# Editing a nanobody against a Plantibacter YdhG-like protein

The target was a YdhG-like domain-containing protein from Plantibacter, and the binder was a 120-residue nanobody.

Target sequence: MTSAEVDAYLDSLSHQLKPVVVRLREAIMASDEGFSEHLKWKAPSFVYAGEDRVTFALHPANRIRIVLHRGVQRRADADGFRFEDPSGLVVWAAPDRGVVTFASVEAAADAEAALLELIGRWVRA

Starting nanobody: QVQLQESGGGLVQAGGSLRLSCAASGSNVGFYDMGWYRQAPGKEREFVAGIRSGGSTEYADSVKGRFTISRDNDTVYLQMNSLKPEDTAVYYCAANLALADWSVEDVDYWGQGTQVTVSS

Computed backbone of the complex, before any changes:
């Protein structure tokens, strides 16, 4: 299920929280057989139902961002899109675009289960 | 990677107007909230105006009603009206993925800045 392209990227990655990046990539790919992965925007991106839906942003190197989105272009239905998110993990820039941030190993570990549950609901929304 | 280039600064008389532009490049620019910050000589850099990737706007109290931020694809604008000498500063374009309070410390990318000078 993982690609050699993403493996090579992670092998060469220089990031302060690299073990967390590696763990979260593995956890996301293992969470649903419907995920595929590739590099896009110079970072691992997870595809569900043919669309990039979850993408890492790894700059700056002292924190991990996980972007929940429906593509970089604003969609025609963005104003009517609704997704209920009680997790408290996401800063929403739009109804269909939000960011989860981890700045420590401990924060990521504590939130992993809630993150995976959130992602599962997100990609089906 | 996001790259930001400001333009439009200059010298203007008090009461005048300027329009700043920030050209943003990068295939993922649409994910980013965009903002303008400014730094006057001897002062800390401060938030001026921001526009979220979803379109909502926010302003520092000192510029409300005088400045308008807008976005057209990968270009962000700051229309500055009724300029005052205290608006004199270097203005910086910024990109960030998720800043709840627009704090300077957490900005992801900065432009190089453009000087605005308002003479009395």
């Amino acid at each position: 299920m993982t690609s050699a392209e993403v493996d090579a990227y992670l092998d060469s990655l220089s990031h302060q929280l690299k073990p967390v990046v590696v763990r979260l990539r593995e956890a996301i790919m293992a969470s649903d057989e419907g995920f595929s992965e590739h590099l896009k925007w110079k970072a691992p991106s997870f595809v569900y139902a043919g669309e990039d839906r979850v993408t890492f942003a790894l700059h700056p190197a002292n924190r991990i961002r996980i972007v929940l989105h429906r593509g970089v272009q604003r969609r025609a239905d963005a104003d009517g899109f609704r997704f209920e998110d009680p997790s408290g993990l996401v800063v929403w820039a739009a109804p269909d675009r939000g960011v989860v941030t981890f700045a420590s190993v401990e924060a990521a570990a504590d939130a992993e289960a809630a993150l995976l549950e959130l992602i599962g609901r997100w990609v089906r929304a | 990677q996001v790259q930001l280039q400001e333009s439009g600064g200059g010298l203007v008389q008090a009461g005048g107007s300027l329009r700043l532009s920030c050209a943003a490049s990068g295939s993922n620019v649409g994910f980013y909230d965009m903002g303008w910050y400014r730094q006057a000589p001897g002062k800390e850099r401060e938030f001026v105006a921001g526009i979220r990737s979803g379109g909502s706007t926010e302003y520092a109290d000192s510029v409300k009603g005088r400045f308008t931020i807008s976005r057209d694809n990968d270009t962000v604008y700051l229309q500055m009206n009724s300029l005052k000498p205290e608006d004199t500063a270097v203005y910086y374009c910024a990109a960030n993925l998720a800043l709840a309070d627009w704090s300077v410390e957490d900005v992801d990318y900065w432009g190089q800045g453009t000087q605005v000078t308002v003479s009395s």

Residues are numbered sequentially along each chain, without an antibody numbering scheme. The site lay across several target strands and their adjoining loops, where nonpolar side chains (Trp41, Val67, Val72, Val99) sat among arginines (Arg63, Arg65, Arg74, Arg97). All structures and outcomes were computed predictions, and none was confirmed by experiment. Each trial edited the best design so far, called the incumbent, and was compared with it.

## Trial 1: F31K

Following F31K, the target was predicted to be bound far worse than by the starting design. Phe31 in CDR1 had nestled among target Trp41, Val67, His69, Val72 and Arg97, whereas the lysine variant could not be placed reliably. A positive charge probably suited this largely nonpolar, arginine-edged pocket poorly.

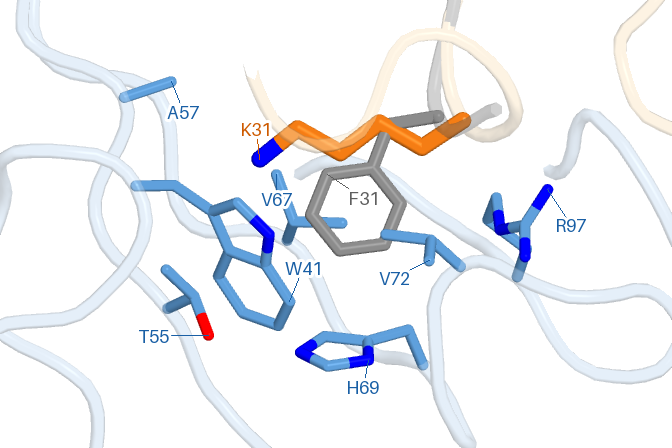
F31K laid onto the earlier pose, with the old side chain gray, the new one orange and target residues, including Trp41, Val67 and Arg97, blue. In every panel, a dashed line is a polar contact in that particular model; the discussion ignores those that don't recur across predictions.

## Trial 2: G54L

The G54L variant was the stronger predicted binder and became the incumbent. Gly54 in CDR2 had made backbone hydrogen bonds with target Arg74 and Ala93. Leucine instead lay against Arg74 and Arg97, plausibly using the nonpolar stems of their side chains. The pose also shifted: binder Asn28 gained hydrogen bonds to the backbone of target Trp41 and Phe56, while binder Gly30 lost its bond to Arg97.

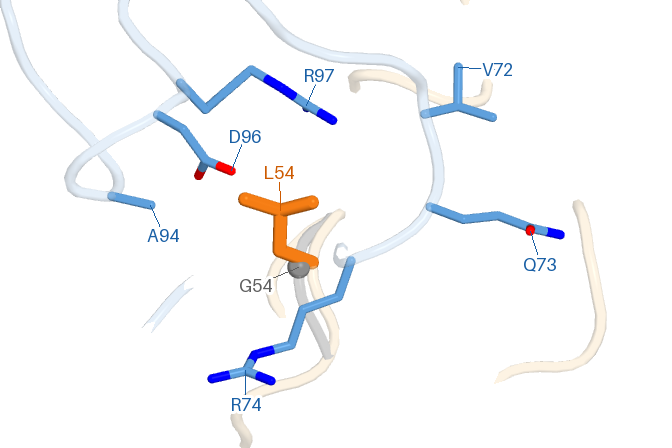
G54L near target Arg74 and Arg97, with the old binder laid onto the new pose.

## Trial 3: N96D

N96D yielded a binder modelled to grip about as firmly as the incumbent, and it was not retained. Asn96 in CDR3 had only grazed target Arg65, and aspartate formed a salt bridge with it. The cost of shedding water from the charges may have offset their attraction.

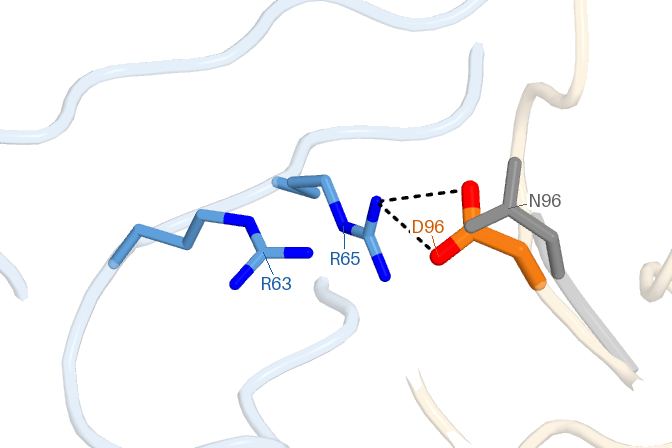
N96D with target Arg63 and Arg65.

## Trial 4: S27V, F31G and S53T

With S27V, F31G and S53T in place, predicted binding fell sharply, and no dependable pose emerged. In the binder, Ser27 had brushed target Trp41, Lys42 and His59, Phe31 had filled its pocket, and Ser53 had hydrogen-bonded to target Arg97. Losing the ring was a plausible cause, given trial 1, but the edits were not separated.

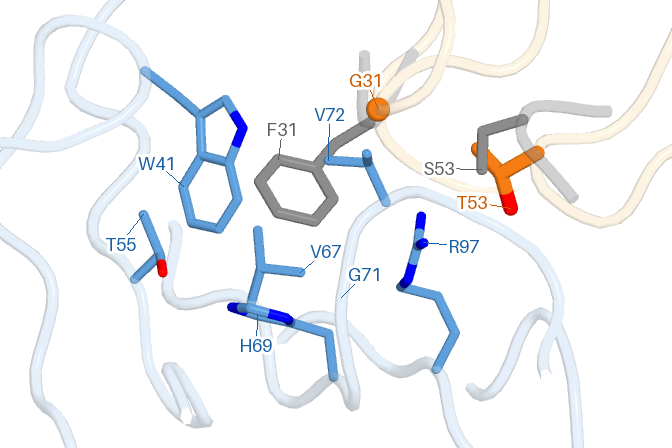
F31G and S53T laid onto the earlier pose, near target Trp41, Val67 and Arg97.

## Trial 5: G30A, L54N and L97Y

The variant carrying G30A, L54N and L97Y was predicted to bind far less tightly than the incumbent. Its Ala30 met target Trp41 and Val72, while Asn54 exchanged leucine's packing for a backbone hydrogen bond with target Arg74. In CDR3, Tyr97 lost target Val67 but reached Ala57 and Arg97. Binder Asn28 also lost its backbone bond with Trp41. The new contacts apparently did not repay the losses, though no single edit could be blamed.

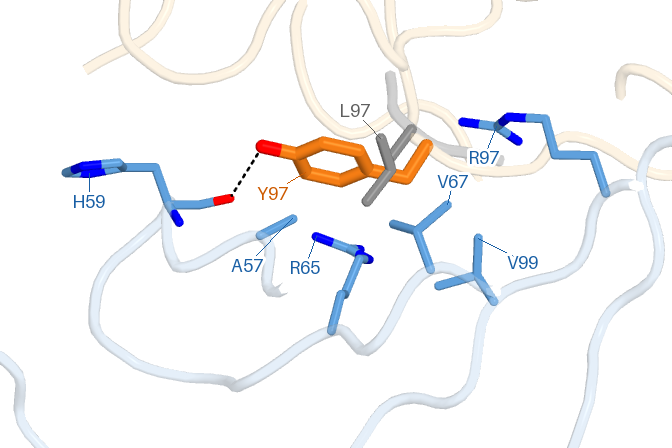
L97Y among target Ala57, Arg65, Val67 and Val99.

## Trial 6: S53P

Following S53P, computed binding was far worse, and the pose was uncertain. Proline lacks the hydroxyl with which Ser53 in CDR2 had bonded to target Arg97, and its rigid ring may also have distorted the loop.

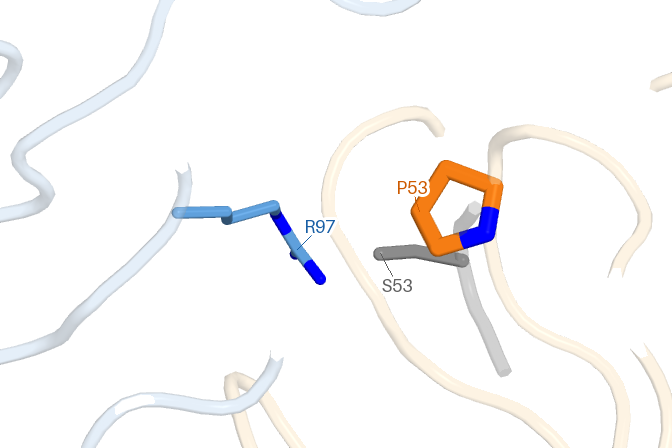
S53P beside target Arg97.

## Trial 7: S27R

Built from the incumbent, the S27R variant was much the weaker predicted binder. Binder Ser27 had made only glancing contact with the target, yet arginine left the complex without a reliable arrangement. Its bulk, or repulsion from target Lys42, may have been responsible.

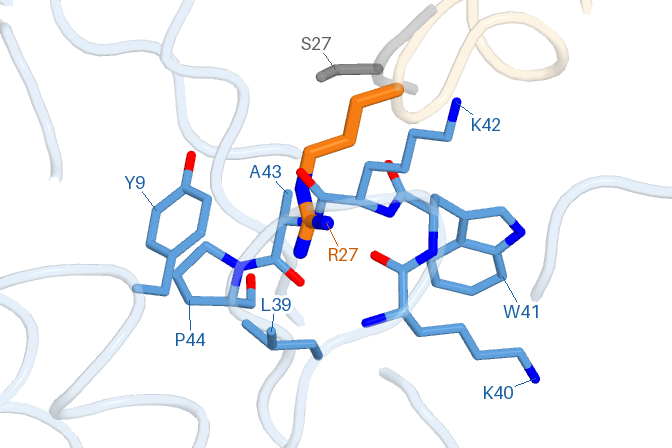
S27R laid onto the earlier pose, near target Tyr9, Trp41 and Lys42.

## Trial 8: S53W, L54D and A98M

Together, S53W, L54D and A98M yielded a binder expected to grip far less firmly. Its Trp53 rested against target Arg97 without serine's hydrogen bond, and Asp54 made no lasting contact despite the nearby arginines. Met98 in CDR3 extended beyond target Val99 to Val91, Trp92, Ala93 and Gly98. The CDR2 losses may have outweighed this broader contact.

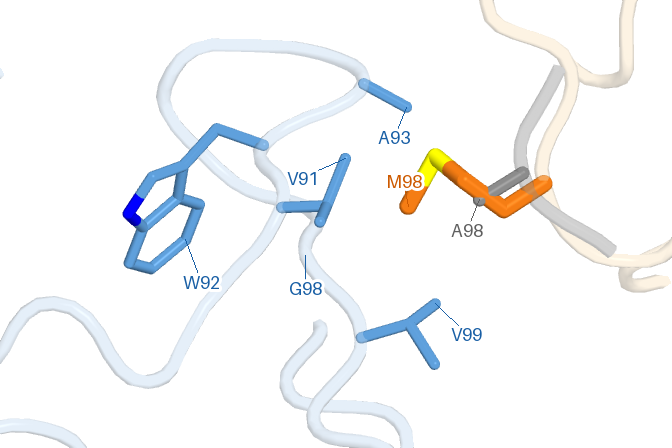
A98M with target Val91, Trp92, Ala93 and Val99.

## Trial 9: S27E, L54F and Y109F

With S27E, L54F and Y109F in place, predicted binding rose, and all three were carried forward in the new incumbent. Where serine had hardly engaged, binder Glu27 hydrogen-bonded to target Tyr9 and His59 and lay against Tyr9 and Lys42. Binder Phe54 kept leucine's arginine contacts and added target Ala94. In CDR3, Phe109 covered target His59 as well as Pro60, which tyrosine had already touched. This trial alone could not apportion the gain.

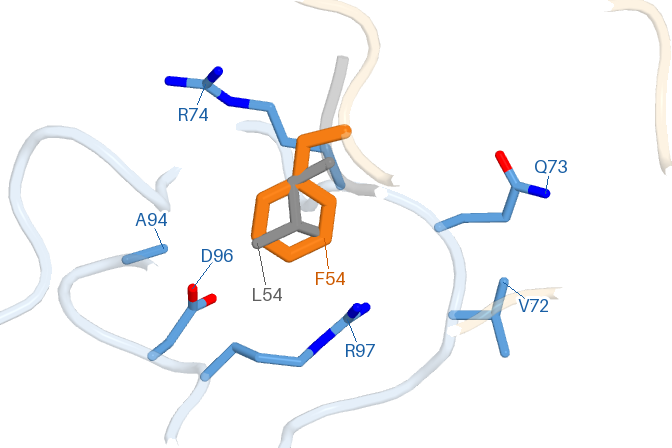
L54F with target Arg74, Ala94 and Arg97.

## Trial 10: F54P, L99G and F109I

The variant with F54P, L99G and F109I was modelled to bind far less tightly. Its Pro54 kept target Ala94 but lost both arginines, Gly99 gave up a faint contact with target Val91, and Ile109 no longer held His59 or Pro60. The smaller side chains probably left too much of the site uncovered.

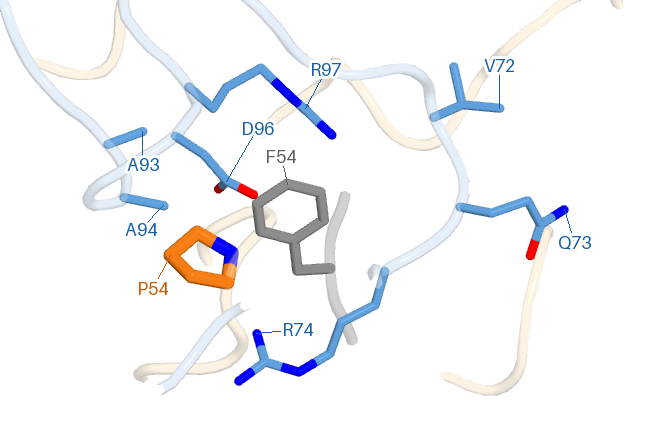
F54P with target Arg74, Ala94 and Arg97.

## Trial 11: G26Q, L99F and F109H

Following G26Q, L99F and F109H, the target was predicted to be bound far worse. Binder Gln26 only skimmed target Lys42, Phe99 found no stable partner, and His109 kept target His59 but lost Pro60. Binder Glu27 also lost its hydrogen bonds, and Asn28 its backbone bond with Trp41, suggesting that the combination had unsettled CDR1.

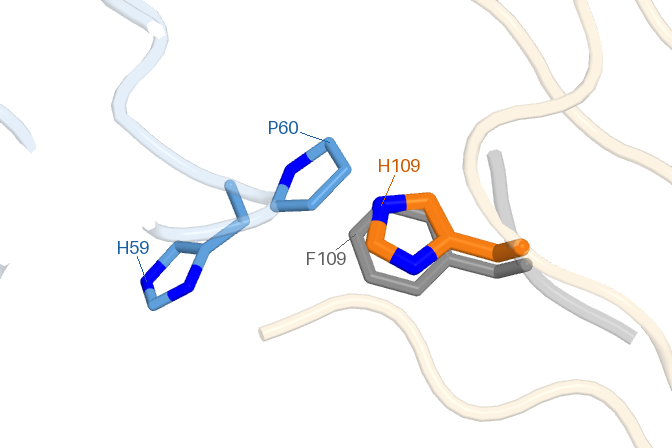
F109H with target His59 and Pro60.

## Trial 12: N28D

The N28D variant was a far weaker predicted binder than the incumbent. Asn28 in CDR1 had bonded to the backbone of target Trp41 and Phe56. In a shifted pose, aspartate formed a salt bridge with Lys40, hydrogen-bonded to Trp41 and touched Val72, while binder Glu27 lost its bond to Tyr9 and its contact with Lys42. Unlike an amide, a carboxylate cannot donate a hydrogen bond, which may explain the loss of the Phe56 anchor.

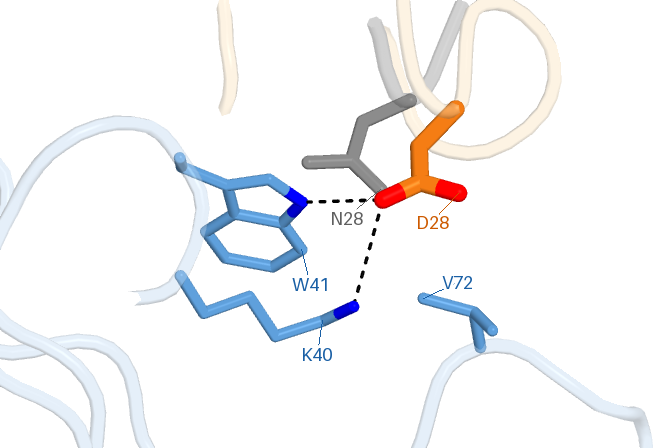
N28D near target Lys40, Trp41 and Val72, with the old binder laid onto the new pose.

## Trial 13: N96D

Made on the newer incumbent, N96D yielded a binder predicted to grip less firmly. Binder Asn96 had lacked a steady partner, and aspartate again paired with target Arg65, but binder Tyr32 lost its hydrogen bond to the backbone of target His59. The same edit had been neutral earlier, so its cost seemed to depend on the surrounding design.

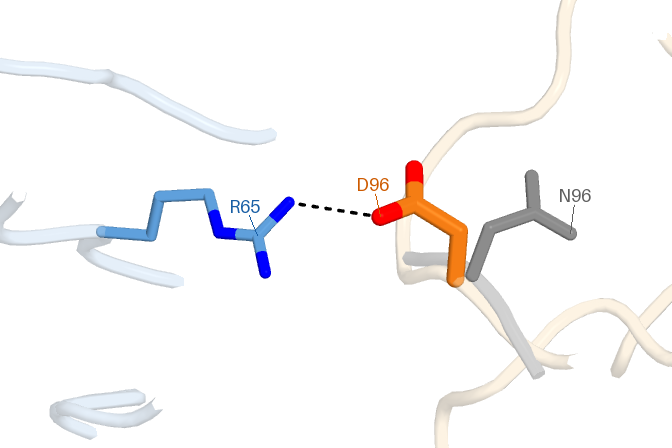
N96D beside target Arg65.

## Trial 14: F109Y

With F109Y in place, computed binding fell steeply. The restored tyrosine hydrogen-bonded to the backbone of target His59 but gave up phenylalanine's packing against His59 and Pro60, perhaps because accommodating the hydroxyl displaced the ring. This reversal isolated one edit from trial 9 and showed that Phe109 mattered in the incumbent.

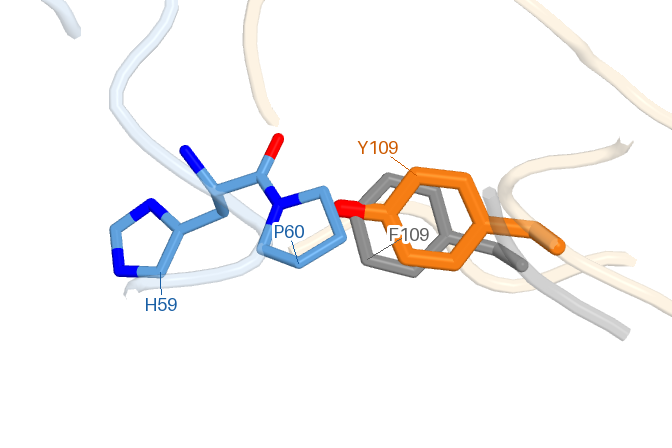
F109Y with target His59 and Pro60.

## Trial 15: F109A

The F109A variant was expected to bind less tightly than the incumbent. Alanine kept neither of the ring's contacts with target His59 and Pro60. Its penalty was smaller than tyrosine's, a difference that the contacts did not explain.

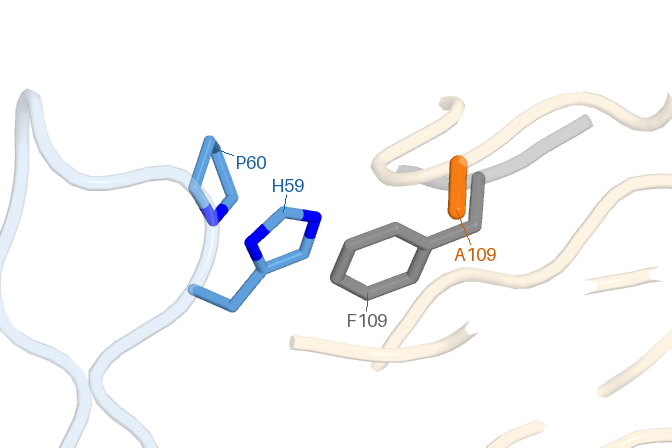
F109A with target His59 and Pro60.

## Trial 16: G26Y

Following G26Y, predicted binding was worse. Gly26 in CDR1 had lightly touched target Trp41 and Lys42, whereas tyrosine made no persistent contact. Binder Asn28 lost its bond to the Phe56 backbone and gained one to that of Trp41, suggesting that glycine had helped to shape the loop.

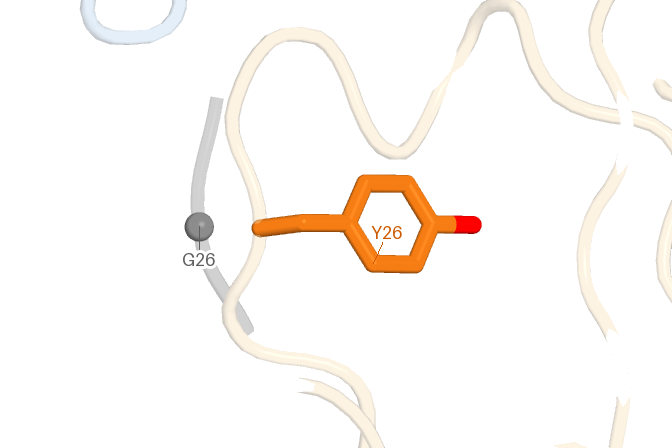
G26Y, with no target residue close enough to be drawn.

## Trial 17: D108E

The D108E variant was by far the weaker binder in the prediction. Like Asp108 in CDR3, glutamate touched target Pro60 and formed salt bridges with Arg63 and Arg65, so the contacts did not account for the result. The extra methylene may have strained the fit.

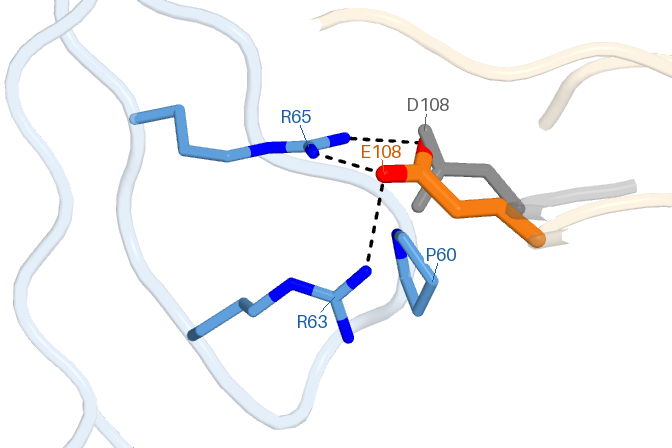
D108E with target Pro60, Arg63 and Arg65.

## The design carrying S27E, G54F and Y109F

The best design overall came from trial 9. It was predicted to bind far better than the start, although its modelled interface was only moderately confident.

Final nanobody: QVQLQESGGGLVQAGGSLRLSCAASGENVGFYDMGWYRQAPGKEREFVAGIRSFGSTEYADSVKGRFTISRDNDTVYLQMNSLKPEDTAVYYCAANLALADWSVEDVDFWGQGTQVTVSS

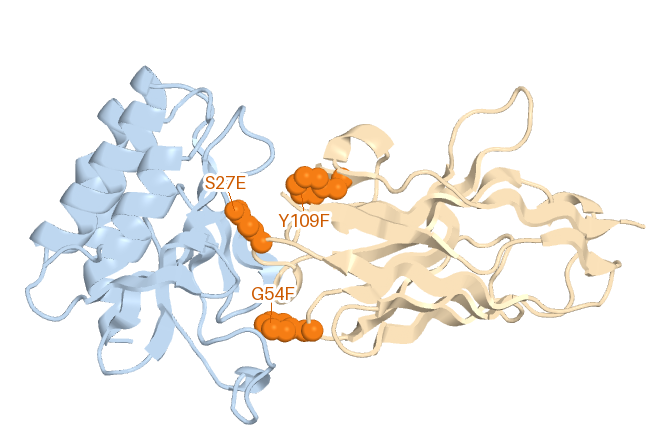
The final complex, with the target pale blue, the binder pale orange and the side chains changed by S27E, G54F and Y109F as orange spheres.

The predictions favored an interface shared among the binder's three CDRs. In CDR1, they favored an aromatic Phe31 in the pocket by target Trp41, an amide at 28 for bonding to the target backbone, and glycine at 26. Glutamate suited position 27, although it was never tested alone. In CDR2, they favored a small hydrogen-bonding Ser53 and a large nonpolar residue at 54 against target Arg74 and Arg97. In CDR3, they favored the short acid Asp108 beside target Arg63 and Arg65, and phenylalanine at 109 over His59 and Pro60.

They disfavored positive charge at binder positions 27 and 31, proline at 53, a longer acid at 108, and tyrosine or alanine at 109. Although the site was rich in basic residues, new salt bridges from positions 28 and 96 brought no predicted gain.